# Reading a nanobody interface with a HicB family antitoxin

The target is a HicB family antitoxin from Bacteroidota, part of a type II toxin-antitoxin system, and the sequence here may cover just one domain. The binding site spans a set of β-strands, their neighbouring loops and one face of a helix. The binder is a nanobody (VHH).

Target sequence: MRKLRAIISKGPEDYGAWIEKFPGVYGAGETVAEAKKNLKEGLKLYVKHNEVPDWLKNKEYVVIYKYDSQSFLNYFKGIFTNAALERLSGINQRQINHYATGRKKPRPEQLKKLEIGIHKLAGELLAVEL

Starting nanobody: QVQLVESGGGLVQPGRSLRLSCAASGYPIRYLSMAWYRQAPGKQRELVASIGTRGSTKYADSVKGRFTISRDNGKNTVYLQMNSLKPEDTAVYYCNVRHGNYWGQGTQVTVSS

A model of the two together, with the target as the first chain:
């Protein structure tokens, strides 16, 4: 299965989304969800109006989302509290809030702690039966 | 790829109005946040106005109340209505896709008595 890497980034007052190594397809929005939706609609139009490989036409891919820290934290705010993110990552809640507001930018090591924490949770969730 | 072409610039007297147009092609602007920037000689390029996908707007303090950004997604065009022009508004005006490196070639606005 091919991977499309979609980049999600916070601008001064809104969010942008684009596909890495795929120029000419963009989405913007006042929320991350809107930017992602508009990116998907833009990609549909691109496929409709251009010659593209069969795997892209047939949707034989998965989308990998690469967020900047601010976009990630704001998008998942309704799912994760800062306390939950601290438990998952070991990063102090006040520091997480600074990353979410854009007051501070996390170093790569802090981003890795967040990523490892959420991936560990994802593995645990897959093992759950109710 | 989106291409942007600005038009509507010119030489006008202070107090007059101009309307700039930014015609986009190659991609629908309805999925994009759009902006106007300007650059006066010897100065850095500055944001003049922006308009989001849902029509929300933001303006530089120096132009609030005088300039209006708007969009017509059906014509794939963004506008800047510039009223009560002042000599300090003299600059090259650029249309821009926010979050991308897509710029028009610019249109000159000169406000001189």
């Amino acid at each position: 299965m091919r991977k499309l890497r979609a980049i999600i980034s916070k601008g001064p007052e809104d969010y942008g989304a684009w596909i890495e190594k795929f120029p000419g397809v963009y989405g913007a929005g006042e929320t991350v969800a809107e930017a992602k939706k508009n990116l998907k609609e833009g990609l549909k139009l691109y496929v409709k109006h251009n010659e593209v490989p069969d795997w892209l036409k047939n949707k034989e891919y998965v989308v990998i989302y690469k967020y900047d820290s601010q976009s990630f934290l704001n998008y998942f705010k309704g799912i994760f509290t800062n306390a939950a993110l601290e438990r998952l990552s070991g990063i102090n809640q006040r520091q997480i809030n600074h990353y979410a507001t854009g007051r501070k930018k996390p170093r790569p090591e802090q981003l890795k702690k967040l990523e490892i924490g959420i991936h560990k949770l994802a593995g645990e969730l897959l093992a759950v039966e109710l | 790829q989106v291409q942007l072409v600005e038009s509507g610039g010119g030489l006008v007297q202070p107090g007059r109005s101009l309307r700039l147009s930014c015609a986009a092609s190659g991609y629908p602007i309805r999925y994009l946040s759009m902006a106007w920037y300007r650059q006066a000689p010897g100065k850095q390029r500055e944001l003049v106005a922006s308009i989001g996908t849902r029509g929300s707007t933001k303006y530089a303090d120096s132009v609030k109340g005088r300039f209006t950004i708007s969009r017509d997604n059906g014509k794939n065009t963004v506008y800047l209505q510039m009223n009560s022009l002042k000599p300090e508004d003299t600059a090259v005006y650029y249309c821009n896709v926010r979050h991308g490196n897509y710029w028009g070639q610019g249109t000159q606005v000169t406000v001189s008595s």

Numbering runs sequentially along each chain and follows no antibody scheme. All structures and binding effects described here come from computation, not experiment.

In the starting model, the nanobody's CDR1 lies along target residues G24 to A28 and reaches the helix at N38, E41, G42 and L45. CDR2 faces an acidic patch formed by target E13, E30 and E34, while CDR3 meets target E13 to G16, G24 and Y26. Each mutant carries a substitution in the nanobody and is compared with the template, the best design so far.

## 1. L32V

L32V, in CDR1, ranks lower than the template. Leucine rests against target Y26, and valine keeps that contact, although nanobody Y102 loses its hydrogen bond to the backbone of target G24. Valine is shorter and branches closer to the main chain, so it may fit the aromatic ring less well. The substitution is not carried forward.

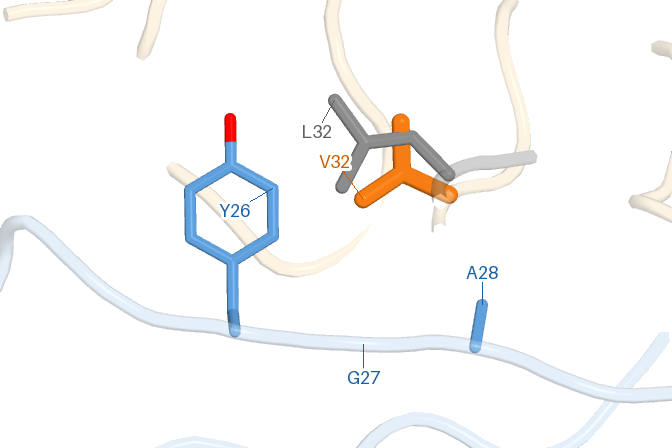
L32V beside target Y26, G27 and A28, with the old side chain in gray, the new one in orange and target residues in blue. Only one of the repeated predictions is pictured each time, with dashes for its possible hydrogen bonds; the text follows the consensus of the predictions, so the two can differ.

## 2. T53V

With T53V in CDR2, the ranking is essentially unchanged. Threonine sits against target A28 and hydrogen-bonds to target E34. Valine has nearly the same shape, with a methyl in place of the hydroxyl, so it keeps the packing and gives up the bond. That bond seems to add little, perhaps because water can satisfy the glutamate equally well. T53 stays.

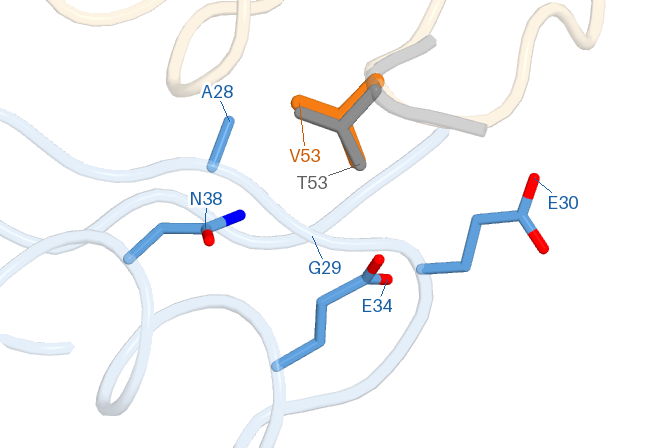
T53V with target A28, E30, E34 and N38.

## 3. Y27A

The predicted effect of Y27A, in CDR1, is strongly negative. Tyrosine lies across target G24, V25, Y26 and G42, bridging strand and helix, and it hydrogen-bonds to the backbone of target Y26. Glycines leave room for a large ring to settle close to the target's main chain. Alanine cannot fill that space, which probably explains why the mutant has no reliably modelled binding position. The template keeps Y27.

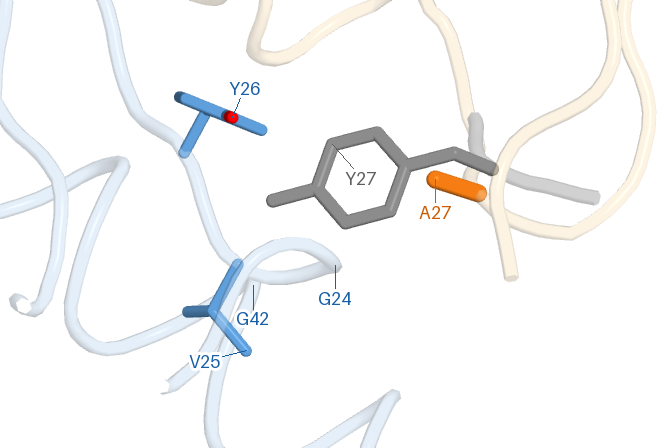
Y27A with target G24, V25, Y26 and G42.

## 4. K58N

K58N, in CDR2, ranks level with the template. Lysine only grazes target E13, whereas asparagine lies against it and forms a hydrogen bond. The added contact brings no predicted benefit, possibly because it comes at the price of a positive charge near an acidic loop. Lysine is retained.

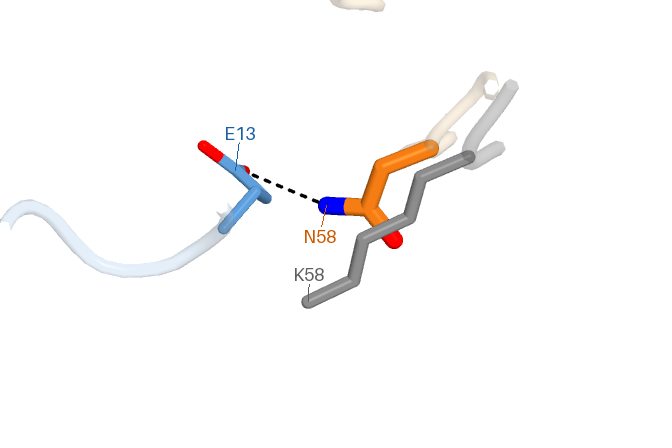
K58N next to target E13.

## 5. S56K

The CDR2 substitution S56K is predicted to leave binding about the same. Serine hydrogen-bonds to target E30, while lysine leans against that glutamate without forming a salt bridge. Placing opposite charges near each other does not guarantee that they pair, especially when one sits on a long, flexible side chain. The template is unchanged.

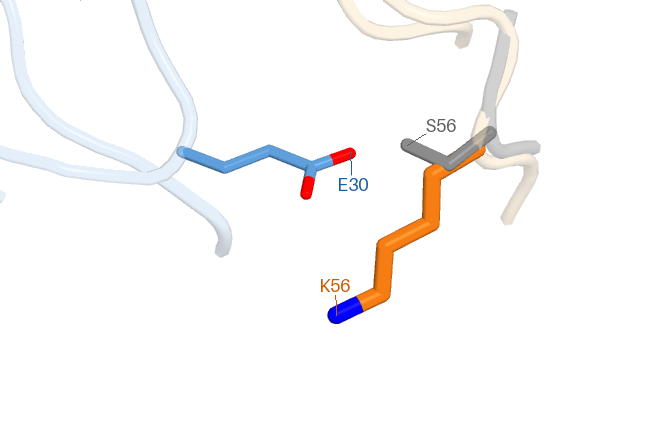
S56K next to target E30.

## 6. S33V

S33V, in CDR1, is predicted to weaken binding sharply. The small serine donates a hydrogen bond to target D14, and with valine in its place the complex cannot be modelled with confidence. Valine probably does two kinds of harm, depriving the aspartate of a partner and pushing a branched, nonpolar group into a confined polar spot. S33 is kept.

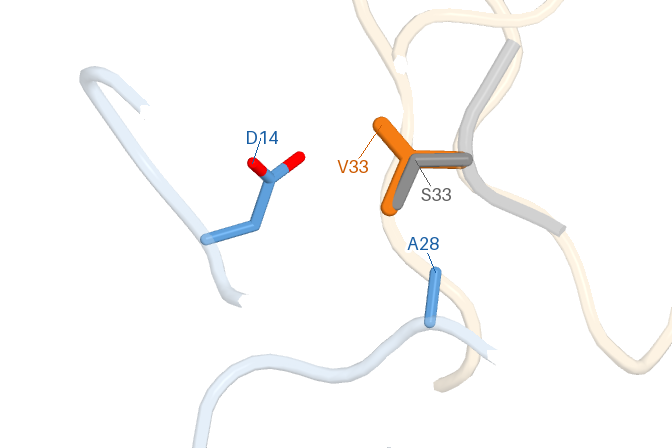
S33V with target D14 and A28.

## 7. Y27D

Y27D ranks far lower than the template. As with alanine, no dependable arrangement of the two proteins emerges. Aspartate can accept hydrogen bonds, but it cannot reproduce the broad contact that tyrosine makes with target G24, V25, Y26 and G42, and its charge would be costly to bury. Together, the two mutants suggest that the large ring is an anchor, and it remains in place.

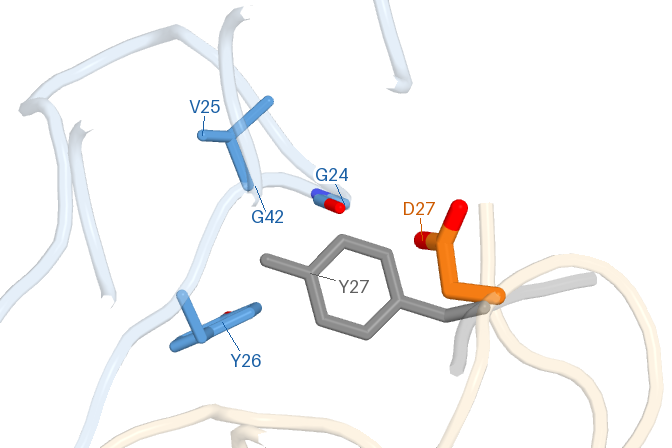
Y27D with target G24, V25, Y26 and G42.

## 8. L32P

For L32P, the predicted effect is negative and large. Leucine's contact with target Y26 gives way to a model too uncertain to interpret. Proline lacks leucine's reach, restricts the backbone and removes an amide hydrogen, so it may distort CDR1 between two other contact residues, Y31 and S33. Leucine outranks both replacements and is retained.

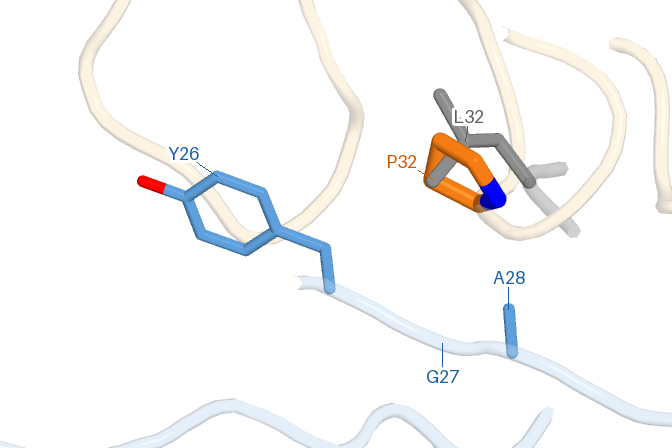
L32P beside target Y26, G27 and A28.

## 9. Y31S

Y31S, in CDR1, is predicted to weaken binding. Tyrosine covers target N38, E41, G42 and L45 on the helix, while its main chain hydrogen-bonds to that of target A28. Serine preserves the main-chain bond but reaches only N38 on the helix. Elsewhere, nanobody Y27 loses contact with target V25, and nanobody Y102 loses its bond to target G24. A small polar side chain probably covers too little of the helix, and the mutant is set aside.

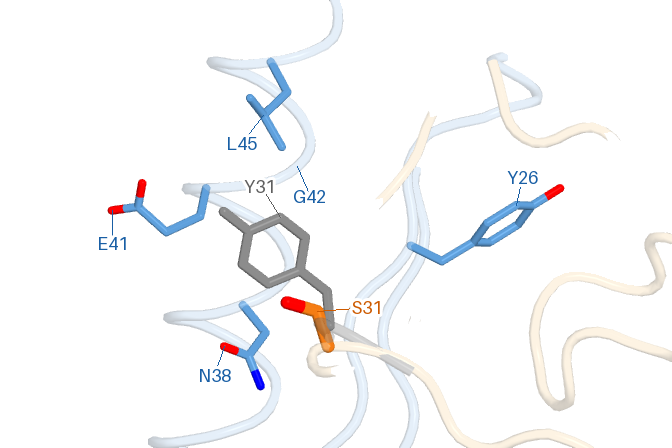
Y31S with target Y26, N38, E41, G42 and L45.

## 10. T53S

The T53S mutant ranks lower than the template. Serine still touches target A28, but the bond to target E34 is gone and a backbone hydrogen bond to target D14 appears. Other nanobody contacts shift too: S56 loses its bond to target E30, H99 trades packing on target D14 for target W18, and K58 meets target P12.

Valine also lacks the E34 bond and is tolerated, so that loss alone is an unlikely cause. Threonine and valine share a β-branched shape, which may be what seats CDR2 properly. Threonine stays.

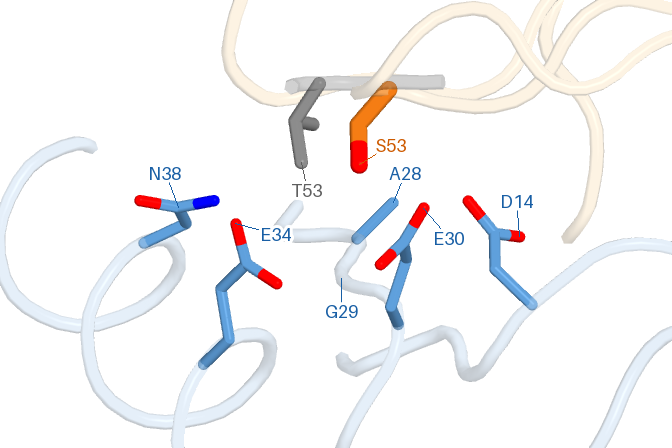
T53S with target D14, A28, E30, E34 and N38.

## 11. K58R

The predicted effect of K58R is neutral. Arginine keeps the positive charge and makes fuller contact with target E13 than lysine does, though without a salt bridge. Three different side chains now rank alike here, suggesting a permissive position at the edge of the interface. The template keeps K58.

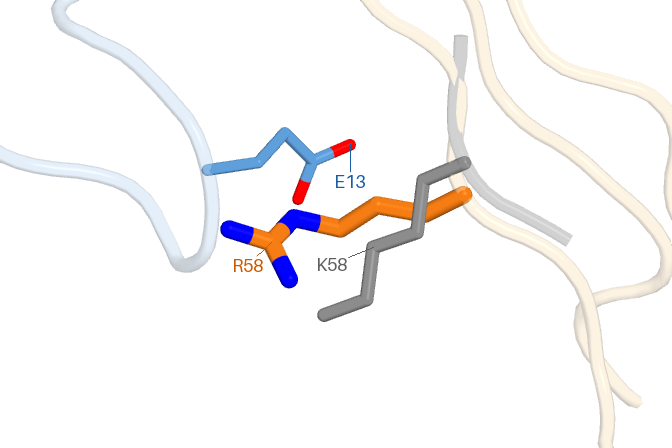
K58R next to target E13.

## 12. Y102F

Y102F, in CDR3, ranks about the same as the template. Removing the hydroxyl removes the hydrogen bond to the backbone of target G24, but the ring still rests on target Y26. Nanobody K58 also gains a salt bridge with target E13. The G24 bond therefore looks dispensable, although the new bridge could mask a small cost. Y102 is retained.

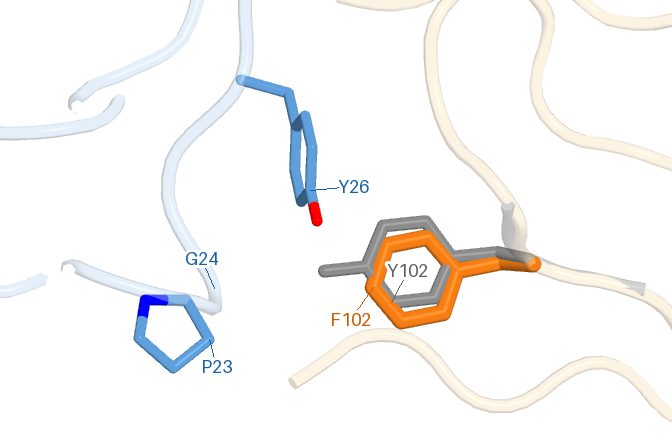
Y102F with target P23, G24 and Y26.

## 13. G100Q

G100Q, in CDR3, is predicted to strengthen binding. Glycine has no side chain and hardly reaches target Y26, whereas glutamine lies against both W18 and Y26 of the target. Its methylene groups and flat amide suit aromatic surfaces, and the added packing probably outweighs the loss of the bond from nanobody Y102 to target G24. This mutant becomes the template.

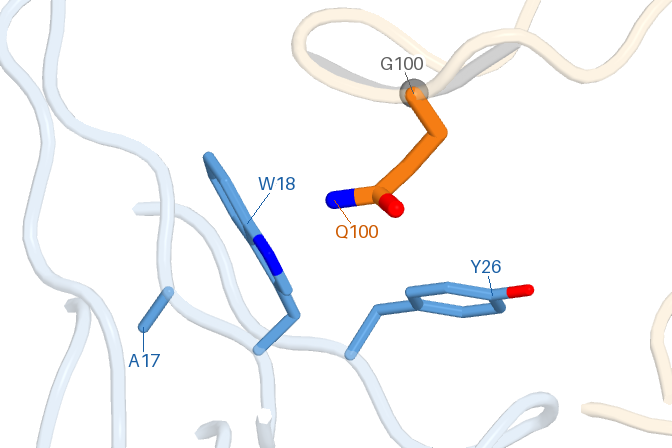
G100Q with target A17, W18 and Y26.

## 14. P28R

Added to the G100Q template, the CDR1 substitution P28R has a negative predicted effect. Proline's compact, nonpolar ring sits against target L45, which arginine only brushes. A flexible, charged side chain is a poor match for leucine, and CDR1 may also miss proline's rigidity. The template keeps P28.

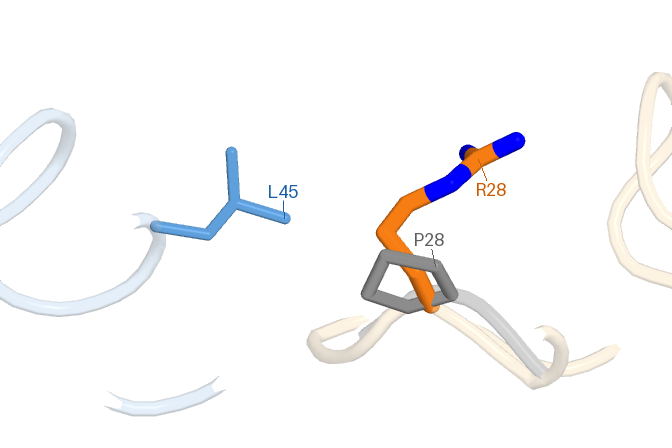
P28R next to target L45.

## 15. Y31L

Y31L ranks higher than the G100Q template. Leucine keeps the main-chain bond to target A28 and the packing on target N38 and E41, but no longer reaches target G42 or L45. Meanwhile, nanobody R30 forms a new salt bridge with target E41.

Unlike serine, leucine offers enough nonpolar bulk to cover E41, and being smaller than tyrosine, it may leave room for R30 to approach. The substitution is carried forward.

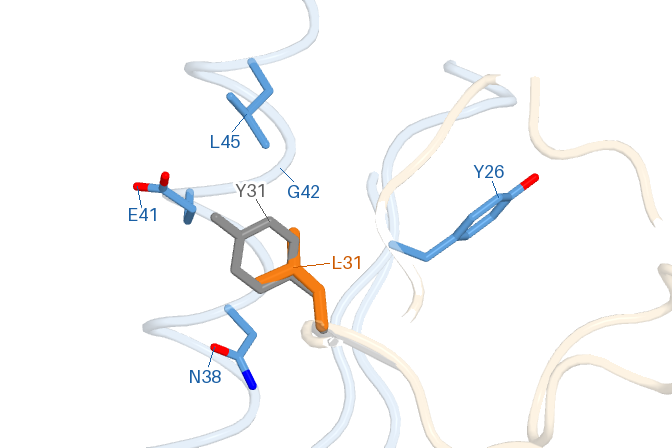
Y31L with target Y26, N38, E41, G42 and L45.

## The resulting design

The best design overall is Y31L/G100Q. It ranks far higher than the starting nanobody, and its interface is predicted with confidence.

Final nanobody: QVQLVESGGGLVQPGRSLRLSCAASGYPIRLLSMAWYRQAPGKQRELVASIGTRGSTKYADSVKGRFTISRDNGKNTVYLQMNSLKPEDTAVYYCNVRHQNYWGQGTQVTVSS

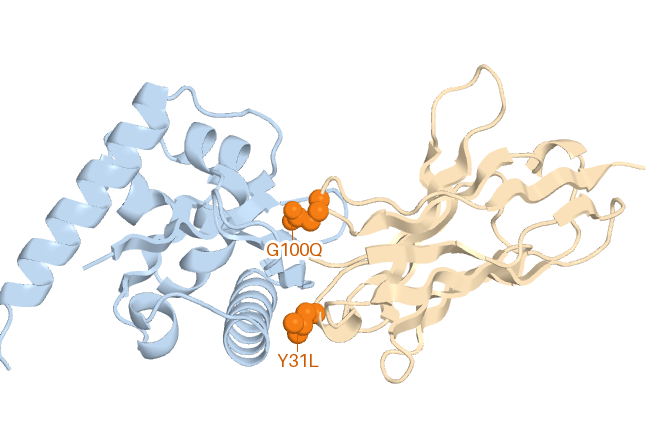
The final complex, with the target in pale blue, the nanobody in pale orange and the side chains that differ from the start as orange spheres.

## What this target wants from a binder

The predictions favor a binder anchored through CDR1. They point to a large aromatic side chain at position 27, between target V25, Y26 and G42, and a small hydrogen-bond donor at 33, facing target D14. Proline at 28 suits target L45, and leucine at 32 suits target Y26. At 31, leucine is the preferred side chain among those tried, lying against target N38 and E41 while nanobody R30 pairs with E41.

In CDR3, glutamine at 100 is favored for covering target W18 and Y26, and either tyrosine or phenylalanine serves at 102. In CDR2, position 53 appears to need a β-branched residue against target A28, while 56 and 58 tolerate the polar replacements tried. Nanobody R54, R98 and H99 engage target E34, E13 and D14 respectively, but they are never varied, so their importance is untested.

The predictions argue most strongly against a small or acidic residue at 27, proline at 32 and valine at 33. They also disfavor valine at 32, serine at 31 or 53, and arginine at 28. Extra positive charge or hydrogen bonding toward target E13 and E30 brings no predicted gain in these mutants, so the models favor side chains that fit the target's aromatic and helical surfaces.